# Side-chain changes in a nanobody against a bacterial carbonic anhydrase

Target, a bacterial carbonic anhydrase: MSHGKFASLITCMDGRVQNAGNEFMKKTFNVDYVDVITEPGPNKILSENNLNAIVDNIYKRVDVSVFSHGSDVIAVAGHYDCAGNPVNKETQDIQTANAAKLIKAKFPDKKVIGLWIDKDFKTAEIIYTAE

Starting nanobody, numbered sequentially along the chain: QVQLVESGGGLVRTGGSLRLSCAASGSTSGILAMKWYRQAPGLQREWIATIYRGGKVKYASSVEGRFTGSRENEETVYLYLNNLEPEDTAVYYCEVRFMGSAADYWGQGTQVTVSS

Computed backbone of the complex, before any changes:
């Protein structure tokens, strides 16, 4: 049995963004733990809406967070200077919002947000809240 | 491969009630949740309820208090539709969520028609 409150964060594997993403989720949603699910540029990967092994594995880890740990919030993040998604913030925010919409379709009873982690690798902001 | 069959739709007067059922068959191990959606003519599909494996139910605000979901077993769920209004007229669909799959599995739908 898990104790405490969890949130789910889909973010880049880039080590520079890990502290910012985790602390943002804990503070903003008053959770004790953050389940971190990484790929190189996962906002791009999910926004493409493909059916492949990488996407299946992302959702498997989200399923553990939601169904085993009880997470009620799922975030997907883009970030400045992402090697796996080397496009500007405007393009990343569109991809992040699309990824959040797709996640919301699978988890319609959960809060789903898109984040941006800025060039200081410390500041995170909500750029989209899925309805 | 899983198959989903919705049933229980029909024609009912305003204020009436119906019970919809969704039965999953075939490869049903690993079902995490069964969900209800509806789609009225010319509108986008609307999420109604999620029924978790443990029996907990979450509802869309549009139907909370009027609709009740329940789980008979791991493969069968119900949706009780009460105090029906003409705007509840739609095809009602069941969907399943499997662990570790990005793919969604849908039934064929069952028609609910609420007359004035």
């Amino acid at each position: 049995m898990s104790h405490g409150k969890f949130a789910s964060l889909i973010t880049c594997m880039d080590g520079r963004v890990q502290n910012a993403g985790n602390e943002f989720m804990k503070k903003t949603f008053n959770v004790d733990y953050v389940d971190v699910i990484t790929e190189p540029g996962p906002n791009k990967i999910l926004s493409e809406n493909n059916l492949n092994a990488i996407v299946d594995n992302i959702y498997k880890r989200v399923d553990v967070s939601v169904f085993s740990h009880g997470s009620d919030v799922i975030a997907v993040a883009g970030h400045y200077d992402c090697a796996g998604n080397p496009v500007n913030k405007e393009t990343q925010d569109i991809q992040t919002a699309n990824a959040a919409k797709l996640i919301k379709a699978k988890f319609p009873d959960k809060k789903v947000i898109g984040l941006w982690i800025d060039k200081d690798f410390k500041t995170a902001e909500i750029i989209y809240t899925a309805e | 491969q899983v198959q989903l069959v919705e049933s229980g739709g029909g024609l009912v007067r305003t204020g009436g009630s119906l019970r919809l059922s969704c039965a999953a068959s075939g490869s049903t191990s690993g079902i995490l949740a069964m969900k209800w959606y509806r789609q009225a003519p010319g509108l986008q599909r609307e999420w109604i309820a999620t029924i978790y494996r443990g029996g907990k139910v979450k509802y869309a605000s549009s139907v909370e208090g009027r609709f009740t979901g329940s789980r008979e077993n791991e493969e069968t769920v119900y949706l009780y539709l009460n105090n029906l209004e003409p705007e509840d007229t739609a095809v009602y669909y069941c969907e399943v969520r499997f662990m570790g799959s990005a793919a969604d599995y849908w039934g064929q739908g069952t028609q609910v028609t609420v007359s004035s």

All structures and outcomes here were computed, and none was tested by experiment.

## G100E and A103K

Both changes lay in the binder's CDR3, where G100 grazed target K60 and D63 and A103 made no lasting contact. The variant was predicted to be deleterious, so the starting design remained the template. No reliable pose emerged. A glutamate may have been repelled by target D63, or crowded a site suited to glycine.

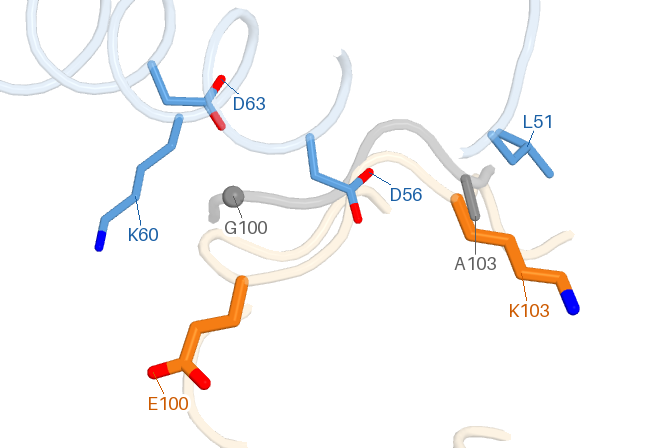
G100E and A103K overlaid on the template's pose near target L51, D56, K60 and D63, with old side chains gray, new ones orange and target residues blue. In every panel, a dashed line is a polar contact in that particular model; the text follows the consensus of the predictions, so the two can differ.

## K35D and T50S

Binder K35, in CDR1, hydrogen-bonded to the backbone of target K106 and rested against P108, while T50, in CDR2, brushed target D109. Together the changes were predicted to be strongly deleterious, and the complex could not be modelled with confidence. Aspartate is short and cannot normally donate a hydrogen bond, so it probably could not replace the lysine.

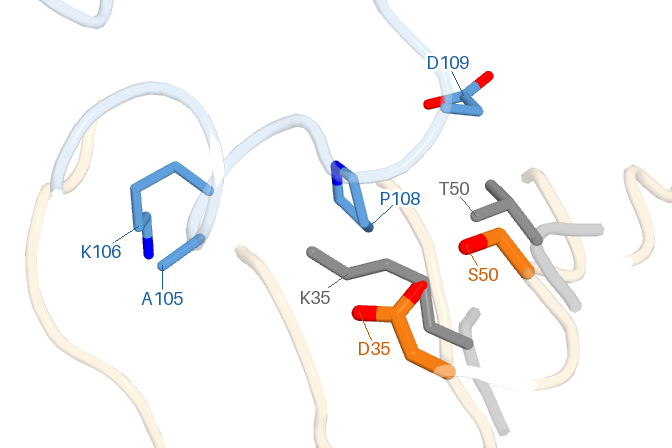
K35D and T50S beside target A105, K106, P108 and D109.

## R97K and A103V

In CDR3, binder R97 formed a salt bridge with target D63 and lay near the like charge of K106; A103 had no stable partner. The prediction was strongly deleterious, with no dependable pose. Lysine kept the charge, but may have lacked the reach and multiple hydrogen-bond donors of arginine.

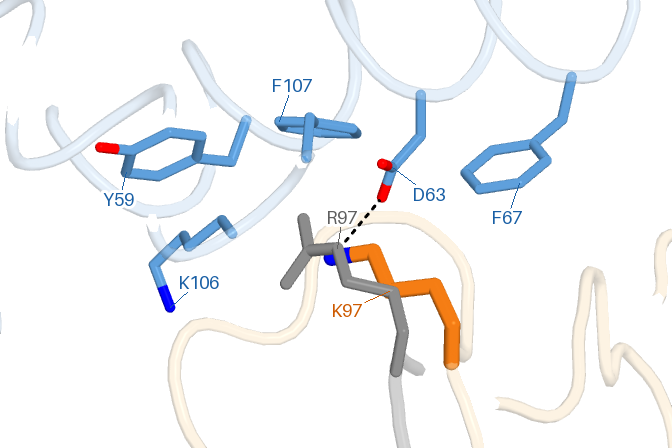
R97K among target Y59, D63, F67, K106 and F107.

## L32I and G100H

Binder L32, in CDR1, lay against target D63 and F67, and G100 lightly touched K60 and D63. This pair was predicted to be highly deleterious and left the binding mode uncertain. Isoleucine branches close to the backbone and histidine adds a ring where there was no side chain; either could have spoiled the fit.

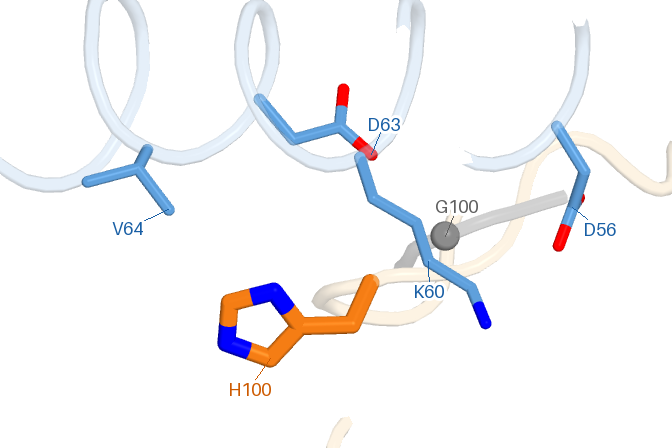
G100H near target D56, K60, D63 and V64.

## K58R and M99R

Binder K58, in CDR2, leaned on target D109 close to the positive K110, while M99, in CDR3, only skimmed D63. The changes were predicted to be beneficial, and the variant became the template.

R58 formed salt bridges with target D72 and D109 and a hydrogen bond to the D109 backbone, although K110 remained nearby. R99 hardly touched D63. The gain therefore probably came from position 58, where a broad guanidinium group could engage two acidic loop residues at once.

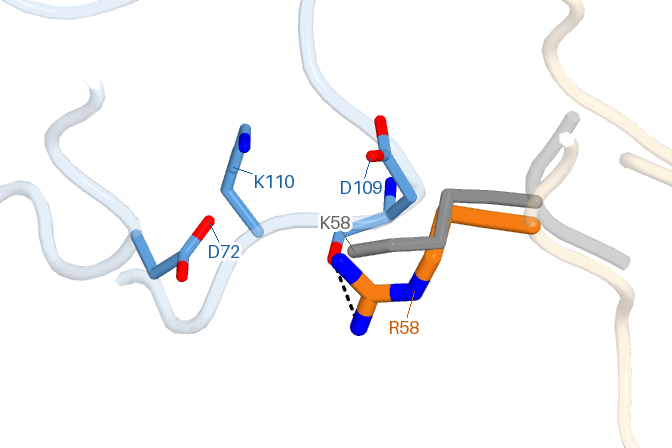
K58R with target D72, D109 and K110.

## L32F and R97K

Binder L32 contacted target D63 and F67; R97 paired with D63 and now also lay against F67. A strongly deleterious effect was predicted, and no credible pose was found. R97K had now appeared in two poor variants, casting suspicion on the lysine without isolating it.

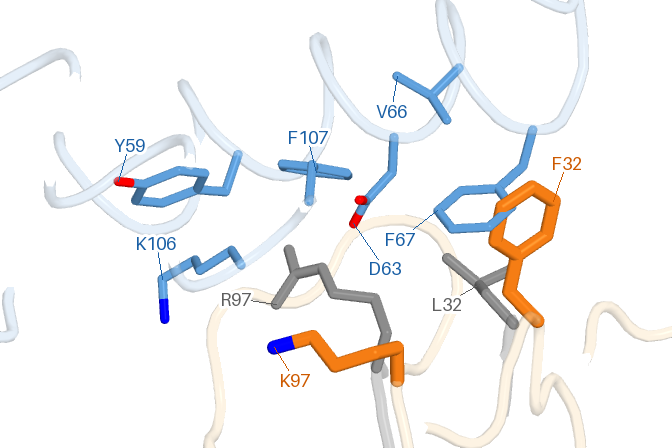
R97K and L32F overlaid on the template's pose near target Y59, D63, V66, F67, K106 and F107.

## R58Y and R97I

These changes replaced the binder arginines that paired with target D72 and D109 (R58) and with D63 (R97). They were predicted to be severely deleterious, leaving no trustworthy pose. Neither tyrosine nor isoleucine carries a positive charge, so the variant presumably lost electrostatic anchors on both a loop region and a helix of the target.

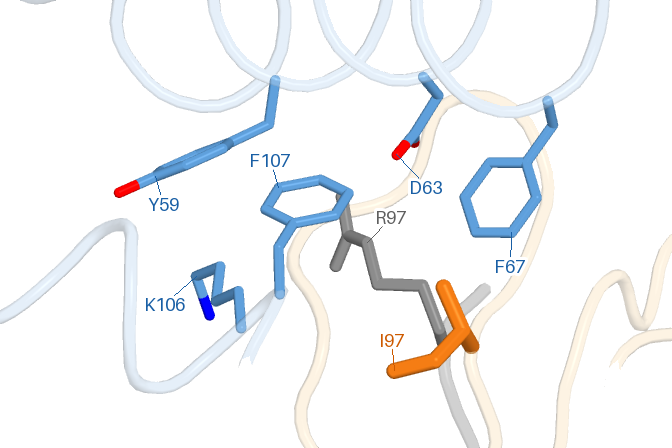
R97I overlaid on the template's pose near target Y59, D63, F67, K106 and F107.

## Y52W and R99K

Binder Y52, in CDR2, packed against target F67 and D109 and hydrogen-bonded to D109 and K110, whereas R99 made only glancing contact with D63. The variant was predicted to be strongly deleterious and could not be placed reliably. Tryptophan was the likelier cause, being bulkier than tyrosine and lacking its hydroxyl.

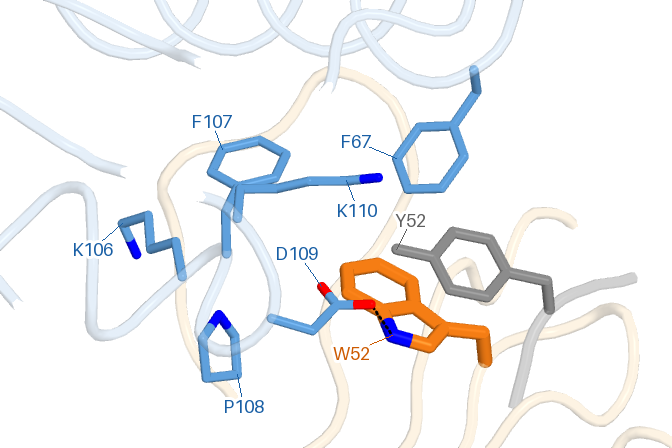
Y52W beside target F67 and residues K106 to K110.

## K35V and D104W

Both original binder residues engaged target K106: K35 through a hydrogen bond to its backbone, and D104, in CDR3, through a salt bridge. K35 also touched P108. Replacing them was predicted to be highly deleterious.

V35 scarcely reached P108, and W104 lay against target A105 and K106. Binder Y37 gained contact with P108 and R97 bonded to the K106 backbone, but R58 lost its salt bridge to D109, and A102 lost its hydrogen bond to D56 and its contact with Y59. The added packing apparently could not repay the lost polar interactions.

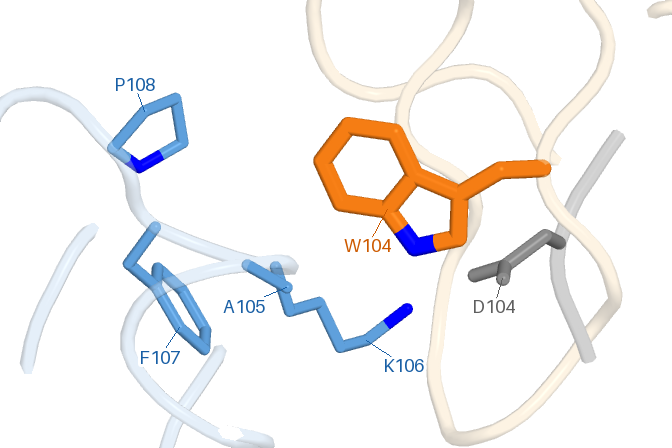
D104W against target A105, K106, F107 and P108.

## G54N and R99F

Binder G54, in CDR2, had no persistent contact, and R99 merely brushed target D63. The predicted effect was beneficial, making this variant the new template.

N54 stayed clear of the target, but F99 packed against target K60, D63, V64 and F67's neighboring helical surface. The ring probably supplied the gain by covering valine and the hydrocarbon parts of the charged side chains, which the flexible arginine had left largely unused.

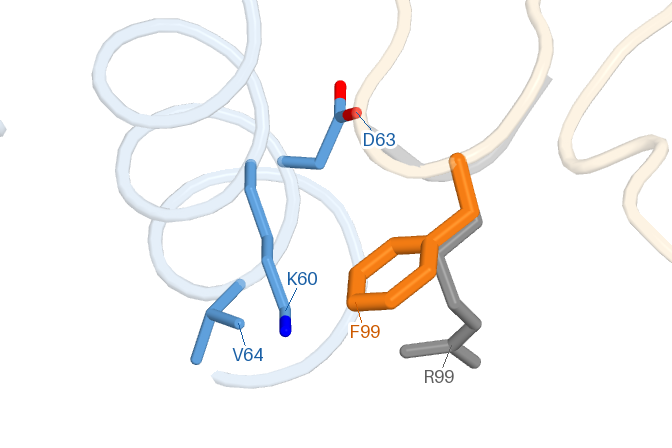
R99F beside target K60, D63 and V64.

## G100Y and S101N

In the template, the backbone of binder G100 hydrogen-bonded to target D63, and S101 grazed D56, Y59 and D63. The pair was predicted to be strongly deleterious, with no convincing pose. Glutamate, histidine and tyrosine at position 100 had all accompanied losses, suggesting that CDR3 needed glycine's small size or flexibility, although each came with a second change.

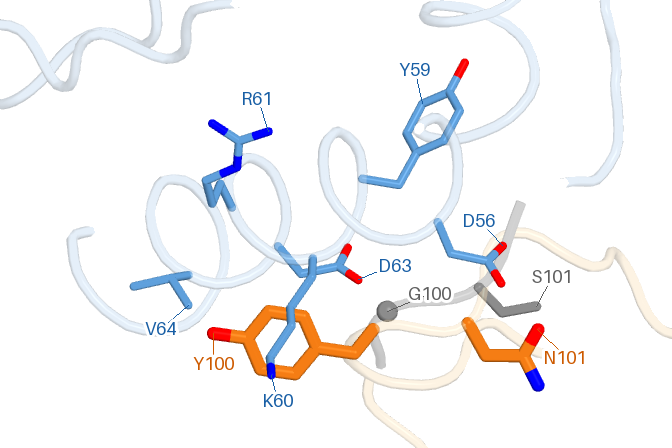
G100Y and S101N overlaid on the template's pose near target D56, Y59, K60, R61, D63 and V64.

## L32F and F98N

Binder L32 rested on target D63 and F67, while F98, in CDR3, had only marginal contact with D63. This combination was predicted to be beneficial and was carried forward as the template.

F32 packed against F67 alone, and N98 remained peripheral. Binder F99 gained contact with F67, while R97 traded F67 for packing on K106, no longer with their charges close. An aromatic cluster around target F67 may explain the gain, though F98N could have contributed. The earlier loss with L32F now looked more attributable to R97K.

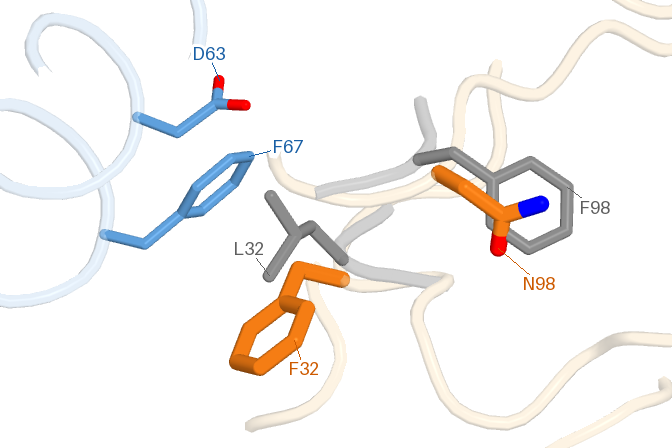
L32F and F98N near target D63 and F67.

## F32L and F99M

These changes restored two starting residues. Binder F32 had contacted target F67, and F99 had covered K60, D63, V64 and F67. The reversal was predicted to be strongly deleterious.

L32 again touched D63 and F67, but M99 only skimmed K60 and D63, and the charge of binder R97 again lay near target K106. The flexible aliphatic side chains seemed to cover this helix less well than the rings.

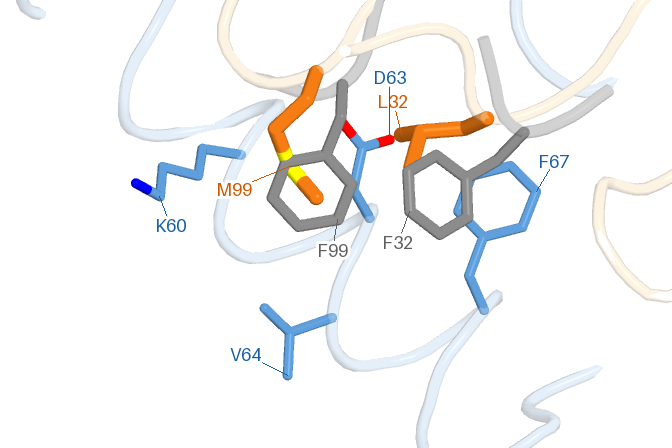
F99M and F32L beside target K60, D63, V64 and F67.

## A102D and D104E

Binder A102, in CDR3, made backbone hydrogen bonds to target D56 and K106 and touched Y59; D104 paired with K106. The changes were predicted to be severely deleterious.

D102 lost those contacts and sat near the like charge of D56, while E104 found no stable partner. Also lost were the hydrogen bond from binder Y37 to target A105, the R58 salt bridge to D109 and the packing of R97 on K106. Repulsion and an overlong acidic side chain may together have shifted the interface.

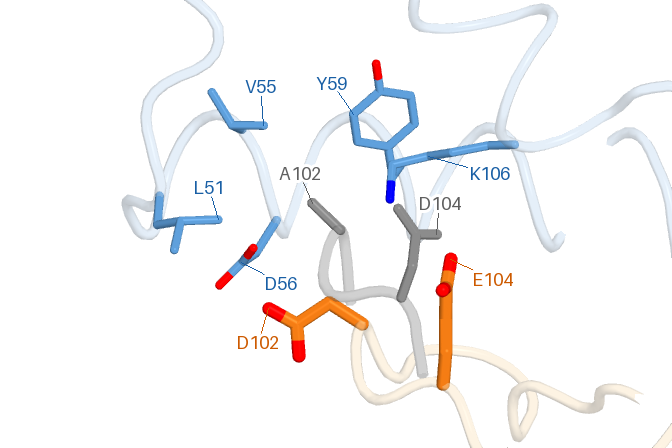
A102D and D104E near target L51, V55, D56, Y59 and K106.

## R58K and F99M

Binder R58 bridged target D72 and D109, and F99 spanned K60, D63, V64 and F67. Returning both to their starting identities was predicted to be highly deleterious, so the template stood.

K58 still touched D109 but made neither salt bridge nor the backbone hydrogen bond. M99 kept only D63 and V64, and binder R97 no longer packed on K106. Similar charge or hydrophobicity was apparently no substitute for shape.

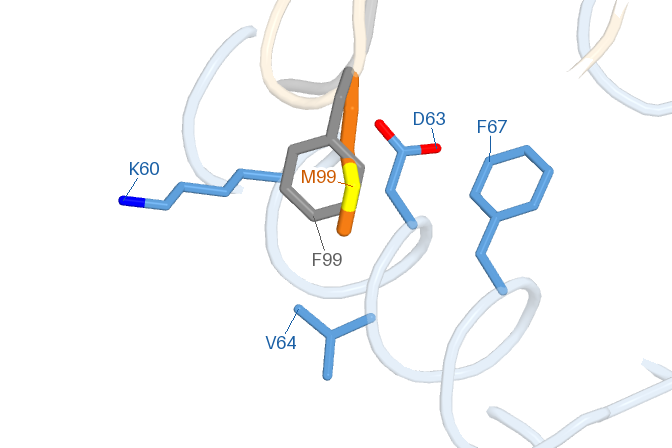
F99M beside target K60, D63, V64 and F67.

## What the target favors

The best design carried L32F, G54N, K58R, F98N and M99F. It was predicted to be far better than the start, with a confidently modelled interface.

Final nanobody: QVQLVESGGGLVRTGGSLRLSCAASGSTSGIFAMKWYRQAPGLQREWIATIYRNGKVRYASSVEGRFTGSRENEETVYLYLNNLEPEDTAVYYCEVRNFGSAADYWGQGTQVTVSS

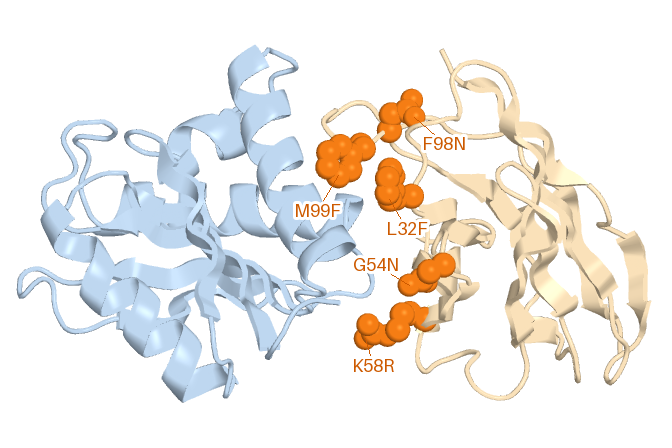
The final complex, with the target pale blue, the binder pale orange and the changed side chains as orange spheres.

The predictions favor aromatic residues at binder positions 32, 52 and 99 around target F67, with Y52 also hydrogen-bonding to D109 and K110. They favor arginine at 58 for target D72 and D109, and at 97 for D63. Target K106 is best met by binder K35 at its backbone and D104 at its charge. Small residues at 100 and 102 appear to let the CDR3 backbone bond to target D63, D56 and K106. Binder A33, Y37 and W47 contacted target F67, A105 and P108–D109, respectively, but were never varied, and N54 and N98 had no clear interface role.

Because changes came in pairs, individual assignments remain inferences. The predictions argue against bulk at binder position 100, an acid at 102, tryptophan at 52, replacing either anchoring arginine even with lysine, and trading the polar contacts around target K106 for hydrophobic packing.